The binder covered a surface of the bacterial molybdopterin synthase catalytic subunit made up of an exposed β-strand, the loop that follows it and neighboring helices. The fourth strand of this 71-residue minibinder paired with the target strand through backbone hydrogen bonds, while its first helix lay alongside.

Target sequence: MDITLTLAELKKKPGFADNVGMVLVHNGVVRGWSRKDHAPVTSVRVTPDRARMDAICRELEARPGIFCILAEAVEGECRPGDDLLFLVVAGDIRENVKAVFAELLDRIKAEAVIKQECTA

Starting binder: DEARQRALLENVARRFRLTLLRSRAYMDGGIEVVEAVYRINSEDDETALVIIEFDEADDDTDDVTVAYGDQ

A model of the two together, with the target as the first chain:
């Protein structure tokens, strides 16, 4: 997903200007080294459950004040620096958007995205 | 640390087409957090809040949250 292009297209959707006061974007990025040292992480294999992702997104889009939700997960092998997950929540006010964003992130990570580290 | 934080903030600016205005780093529950305010390059007077969490998301992933809009 090209997030800049995605956000530009989102702003063109009918009703965006009238209904959206906040957009939250989550970007999960593969780290190429350990938290302390350059210990190698060569790749991460991602297996998304796209049906479950879609079901979660449609459920949460029905919540008050939500304009739309987008989710994109990479499938396959991701290398350091690659984006593996994008989640977008657009809605009317901070309180509605933040609540849904937090639930979306937790549920997607727990139920729809399986990651396996590959080390050398 | 400060060099790593600066590099990450610059990558966010490039990826999301933002201009960094200010930032601060702090610890929240043992997690290093970088909080930054950016201006959106294609929009007058709009800002984005970016929160980057280290050492908590996953062993292999950095979590970046970008917030657009007023708060």
């Amino acid at each position: 997903m090209d997030i800049t292009l995605t956000l530009a297209e989102l702003k063109k959707k009918p009703g965006f200007a009238d209904n959206v006061g906040m957009v939250l974007v989550h970007n999960g990025v593969v780290r190429g080294w350990s938290r302390k040292d350059h210990a190698p992480v060569t790749s991460v294999r991602v297996t998304p459950d796209r049906a479950r992702m879609d079901a979660i997104c449609r459920e949460l889009e029905a919540r008050p004040g939500i304009f739309c939700i987008l989710a994109e997960a990479v499938e396959g092998e991701c290398r350091p620096g690659d984006d593996l997950l994008f989640l977008v929540v657009a809605g009317d006010i901070r309180e509605n958007v933040k609540a849904v964003f937090a639930e979306l992130l937790d549920r997607i990570k727990a139920e729809a995205v399986i990651k396996q580290e590959c080390t050398a | 640390d400060e060099a790593r934080q600066r590099a990450l903030l610059e990558n966010v600016a490039r990826r999301f087409r933002l201009t960094l205005l200010r930032s601060r780093a702090y610890m929240d529950g043992g997690i290093e957090v970088v909080e930054a305010v950016y201006r959106i390059n294609s929009e007058d007077d709009e800002t984005a809040l970016v929160i980057i969490e280290f050492d908590e998301a996953d062993d292999d992933t950095d979590d970046v949250t970008v917030a657009y809009g007023d708060q």

Each mutant was ranked against the parent sequence, meaning the best design up to that point. All structures and outcomes came from computational prediction and scoring of the interface, with no experimental check.

## Mutant 1: p.Asp70Gly

The replacement p.Asp70Gly improved predicted binding and was carried forward. In the binder's C-terminal loop, glycine kept the backbone hydrogen bond that aspartate had made with target Gly21, while binder Gln71 lost contact with target Met22. Glycine may have let the chain end settle more easily, but no new contact explained the gain.

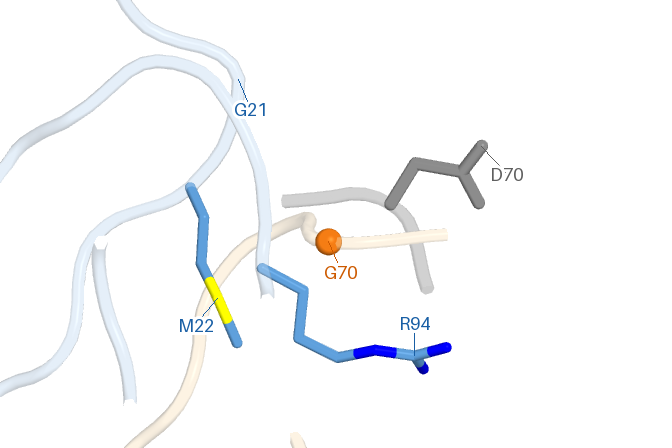
The p.Asp70Gly site near target Gly21, Met22 and Arg94, with the old residue in gray, the new in orange and the target's residues in blue. Here and below, any dashes link polar atoms that lie close in one sampled model; the description keeps to bonds found in a majority of the models.

## Mutant 2: p.Phe16Leu

With p.Phe16Leu, the design scored far below the parent sequence. Phenylalanine in the binder's first helix had rested against target Ile3 and Val25. The mutant could not be placed reliably on the target, so it was only an inference that the smaller leucine covered this hydrophobic patch less well.

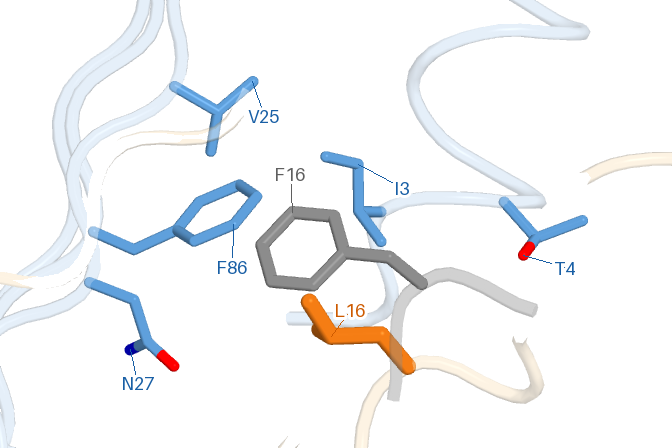
Binder p.Phe16Leu beside target Ile3, Thr4, Val25, Asn27 and Phe86.

## Mutant 3: p.Val64His and p.Ala67Ile

Together, p.Val64His and p.Ala67Ile were strongly disfavored by the calculation. In the binder's pairing strand, Val64 had met target Asn27 through both backbone bonding and packing, while Ala67 only grazed target Met22, Val23 and Leu24. No dependable complex was predicted. Either larger side chain might have crowded the paired strands.

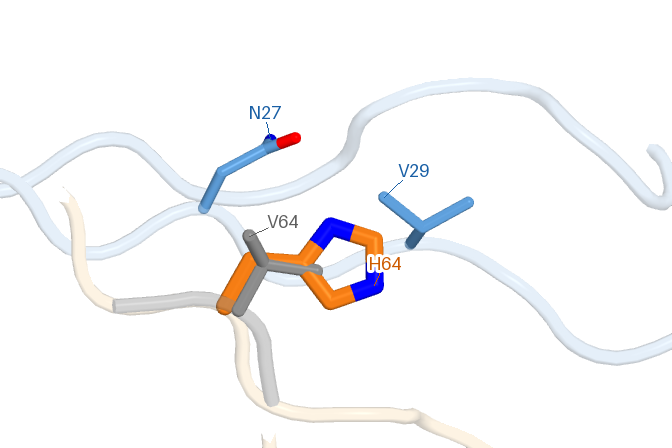
Binder p.Val64His with target Asn27 and Val29.

## Mutant 4: p.Asp63Asn

Predicted binding was greatly reduced by p.Asp63Asn. This aspartate of the pairing strand had lain against target His26 and formed a salt bridge with target Lys109. Asparagine has nearly the same shape but no charge, which suggested that the salt bridge mattered, although the mutant's placement was too uncertain to show its contacts.

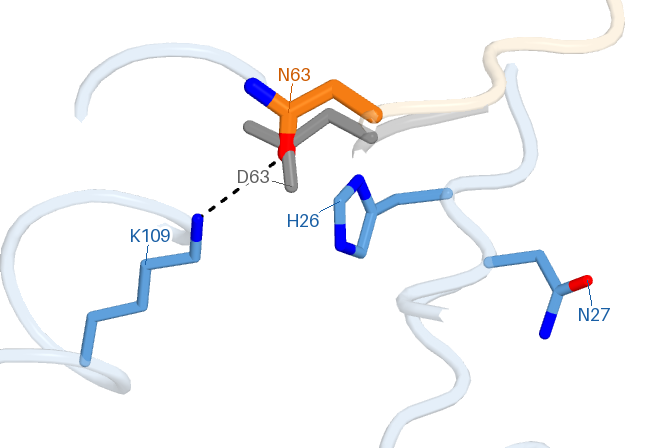
Target His26, Asn27 and Lys109 around binder p.Asp63Asn.

## Mutant 5: p.Asp60Leu and p.Asp62Tyr

The mutant combining p.Asp60Leu and p.Asp62Tyr scored far above the parent sequence and took its place. In the binder loop before the pairing strand, Asp60 had sat near the like charge of target Glu117. Leucine removed that charge and packed against target Val44, Lys115 and Glu117. In the strand, binder Tyr62 gave up aspartate's salt bridge to target Arg31, but still lay against that residue and added packing with target Val29. Both positions kept their backbone hydrogen bonds. Less repulsion and more nonpolar contact probably helped, though the credit could not be divided between the replacements.

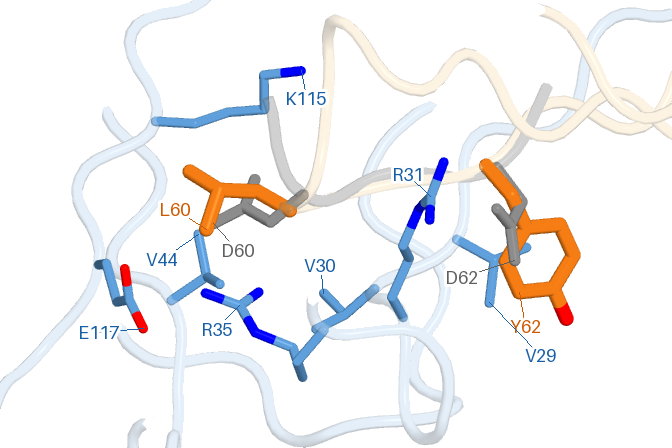
Binder p.Asp60Leu and p.Asp62Tyr among target Val29, Arg31, Val44, Lys115 and Glu117.

## Mutant 6: p.Glu56Lys

The charge reversal p.Glu56Lys left predicted binding essentially unchanged and was not retained. Glutamate in this binder loop had made a backbone-mediated hydrogen bond with target Lys36, whereas lysine only brushed target Arg31. That bond apparently contributed little.

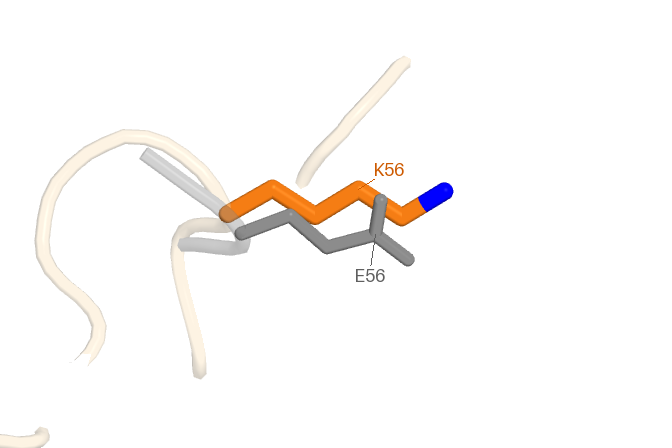
Binder p.Glu56Lys, with no target residue near enough to be drawn.

## Mutant 7: p.Val66Tyr

The p.Val66Tyr mutant was expected to be a much weaker binder. Tyrosine preserved the strand's backbone pairing with target Val25 and added packing against target Ile3 and Val25. Elsewhere, binder Arg15 lost its hydrogen bond to target Asn27, and the salt bridge to target Lys11 passed from binder Glu43 to Glu46. The bulky ring may have displaced the binder's first helix.

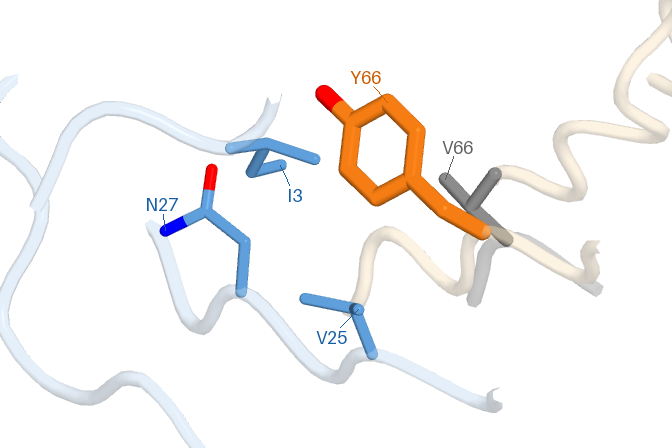
Binder p.Val66Tyr next to target Ile3, Val25 and Asn27.

## Mutant 8: p.Tyr62Glu

By the score, p.Tyr62Glu was far inferior to the parent sequence. Glutamate kept the strand pairing and restored a salt bridge to target Arg31, but lost the packing against target Val29. Binder Phe54 and Asp55 also lost contacts with target Arg31. This single replacement suggested that aromatic packing served the position better than a complementary charge.

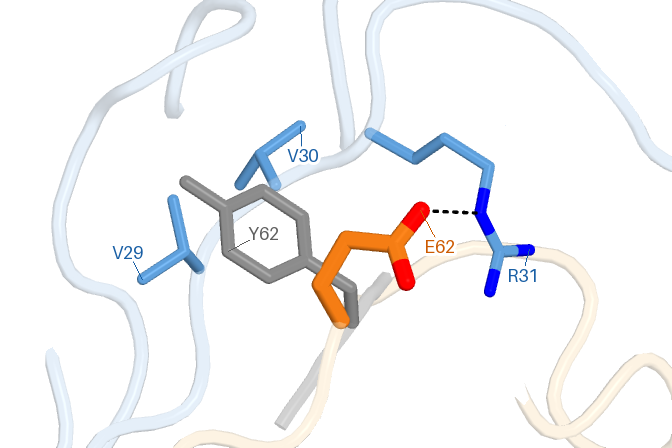
Target Val29, Val30 and Arg31 beside binder p.Tyr62Glu.

## Mutant 9: p.Arg4Lys and p.Phe16Leu

Pairing p.Arg4Lys with p.Phe16Leu sharply reduced predicted binding. In the binder's first helix, Lys4 did not maintain arginine's contact with target Trp33, and Leu8 lost its contact there too. Binder Leu16 still touched target Ile3 and gained a backbone hydrogen bond to target Thr4. Since p.Phe16Leu alone had scored poorly, it was the likelier cause, though a contribution from Lys4 could not be excluded.

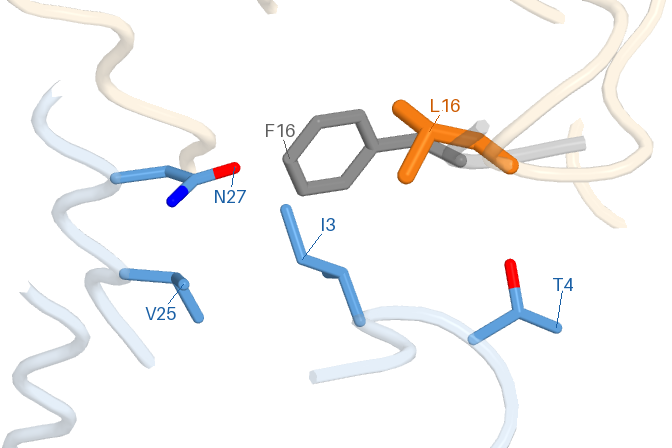
Binder p.Phe16Leu with target Ile3, Thr4, Val25 and Asn27.

## Mutant 10: p.Arg17Gly

The p.Arg17Gly mutant scored about level with the parent sequence, which stayed in place. Arginine, in the loop after the binder's first helix, had leaned on target Thr4, and glycine scarcely reached it. This side-chain contact therefore seemed dispensable.

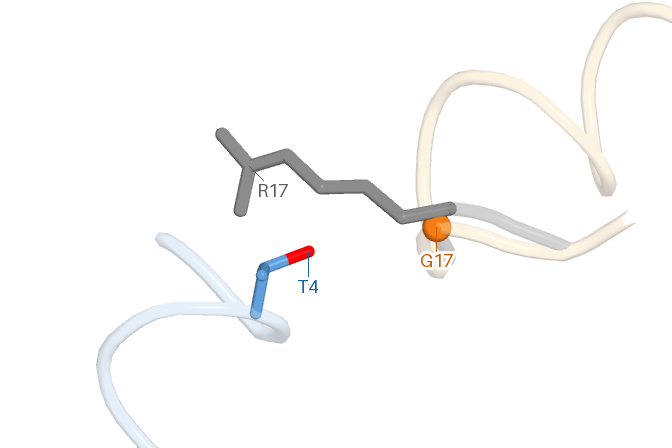
Binder p.Arg17Gly near target Thr4.

## Mutant 11: p.Arg4Ile and p.Leu60Lys

The calculation disfavored p.Arg4Ile combined with p.Leu60Lys. Binder Ile4 made only glancing contact with target Trp33. Binder Lys60 formed a salt bridge with target Glu117 but gave up leucine's packing against target Val44 and Lys115, and neighboring binder Thr61 also lost its hold on Lys115. The new charge pair may not have repaid the lost packing, although neither replacement was tested alone.

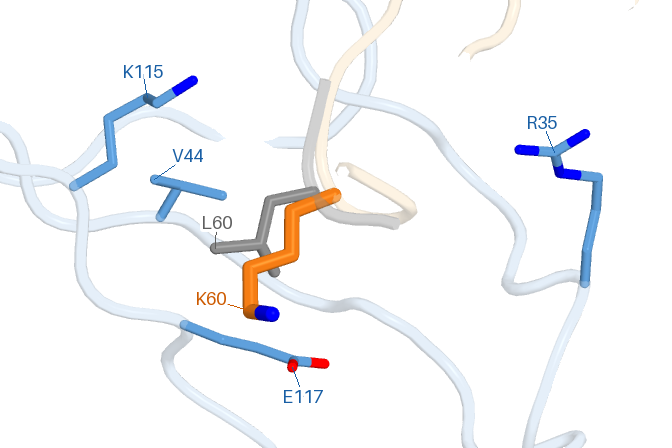
Binder p.Leu60Lys among target Arg35, Val44, Lys115 and Glu117.

## Mutant 12: p.Phe54His and p.Gly69Asn

A mutant carrying p.Phe54His and p.Gly69Asn scored far below the parent sequence. Phe54, in the binder's third strand, had contacted target Arg31 and Trp33, while histidine reached only Trp33. Backbone hydrogen bonds linking binder Asp55 and Thr61 to target Arg31 also disappeared. Binder position 69 stayed at the fringe of target Gly21 and Met22. The contacts pointed toward position 54, but losing glycine's flexibility could also have mattered.

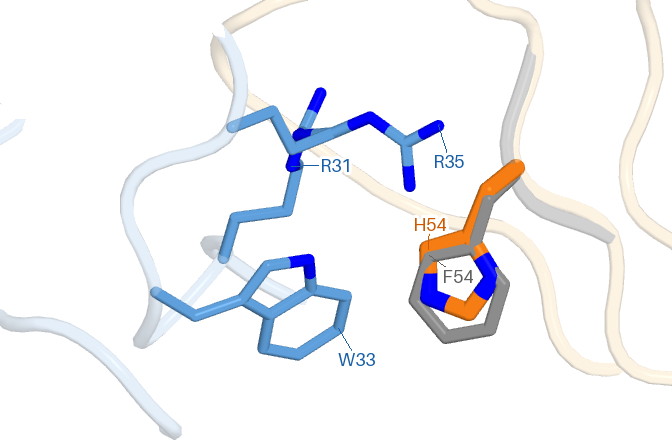
Target Arg31, Trp33 and Arg35 around binder p.Phe54His.

## Mutant 13: p.Arg15Lys and p.Asp59Pro

The combination of p.Arg15Lys and p.Asp59Pro was superior by the score and became the parent sequence. In the binder's first helix, Lys15 kept arginine's hydrogen bond to target Asn27 and salt bridge with target Asp83, added packing against Asp83, and lost a backbone hydrogen bond to target Thr4. Binder Pro59 gave up a backbone hydrogen bond to target Arg35 and only skimmed the surface. Lysine may have fitted better, or proline may have stiffened its loop; the two effects were not separated.

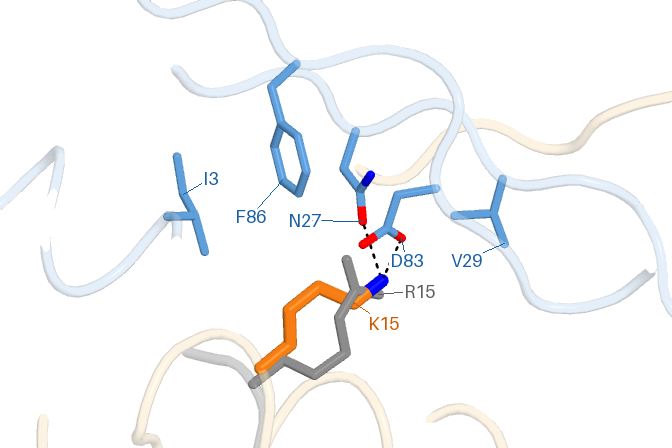
Binder p.Arg15Lys with target Ile3, Asn27, Val29, Asp83 and Phe86.

## Mutant 14: p.Arg4Met

Predicted binding was about the same with p.Arg4Met, which was not carried forward. Methionine made no persistent target contact where arginine had rested on target Trp33, implying that this contact near the start of the binder's helix added little.

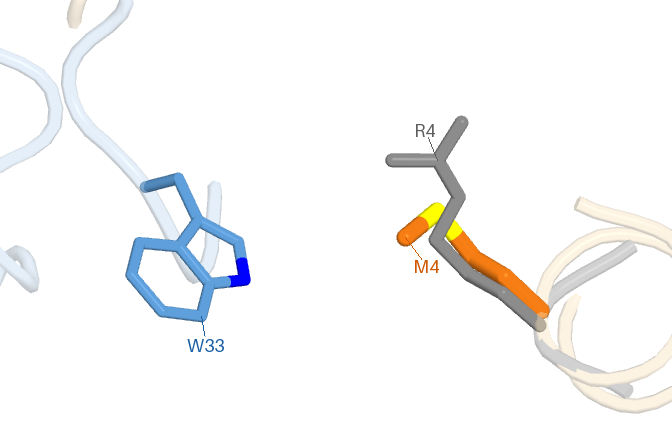
Binder p.Arg4Met and target Trp33.

## Mutant 15: p.Val66Trp

The replacement p.Val66Trp was heavily disfavored by the calculation. Tryptophan kept the backbone pairing with target Val25 and reached target Ile3, but binder Lys15 lost its interactions with target Asn27 and Asp83. As with tyrosine here, a large ring seemed to gain local contact at the expense of the neighboring helix.

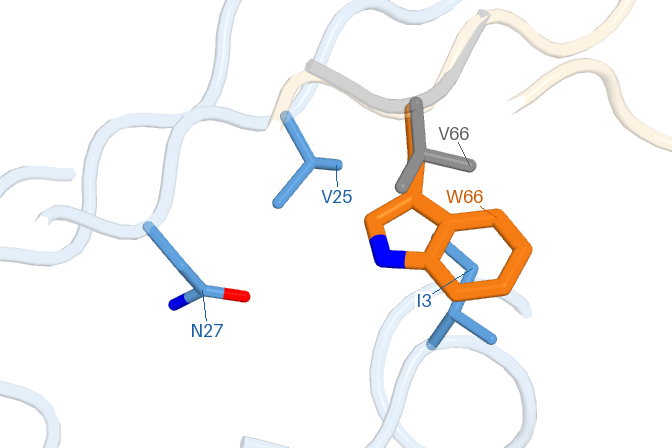
Target Ile3, Val25 and Asn27 beside binder p.Val66Trp.

## Mutant 16: p.Asp1Gly and p.Arg4Glu

With p.Asp1Gly and p.Arg4Glu, the design scored roughly even with the parent sequence, and neither replacement was kept. Binder position 1 had no lasting target contact before or after, and binder Glu4 only grazed target Trp33. The binder's N-terminal end again appeared tolerant.

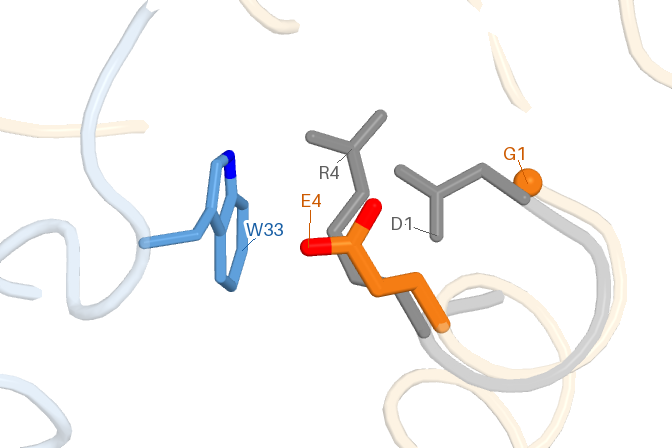
Binder p.Arg4Glu and p.Asp1Gly, shown with target Trp33.

## The best design and the target's preferences

Mutant 13 ranked highest overall, carrying p.Arg15Lys, p.Asp59Pro, p.Asp60Leu, p.Asp62Tyr and p.Asp70Gly. It scored far above the starting binder, and its interface was predicted with confidence.

Final binder: DEARQRALLENVARKFRLTLLRSRAYMDGGIEVVEAVYRINSEDDETALVIIEFDEADPLTYDVTVAYGGQ

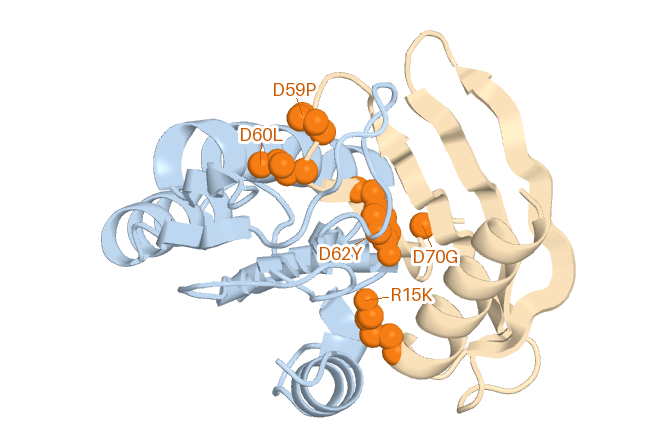
The whole final complex, with the target in pale blue, the binder in pale orange and side chains that differ from the start as orange spheres.

The predictions favored a binder whose positions 62, 64, 66 and 68 paired through the backbone with target Val29, Asn27, Val25 and Val23. Around this strand, they favored an aromatic ring at binder position 62 against target Val29 and Arg31, a negative charge at 63 facing target Lys109, and phenylalanine at 16 over target Ile3 and Val25. Paired replacements gave less direct support for binder Leu60 near target Val44, binder Phe54 against target Arg31 and Trp33, and binder Lys15 near target Asp83 together with proline at 59. Glycine was preferred at binder position 70, while positions 1, 4, 17 and 56 appeared to allow variation.

The calculation disfavored large aromatic rings in place of binder Val66, leucine at 16, a neutral amide at 63, and the joint enlargement of positions 64 and 67. It also disfavored designs that traded packing at binder position 60 or 62 for a salt bridge, so even beside this target's charged residues, nonpolar contact was often expected to serve better.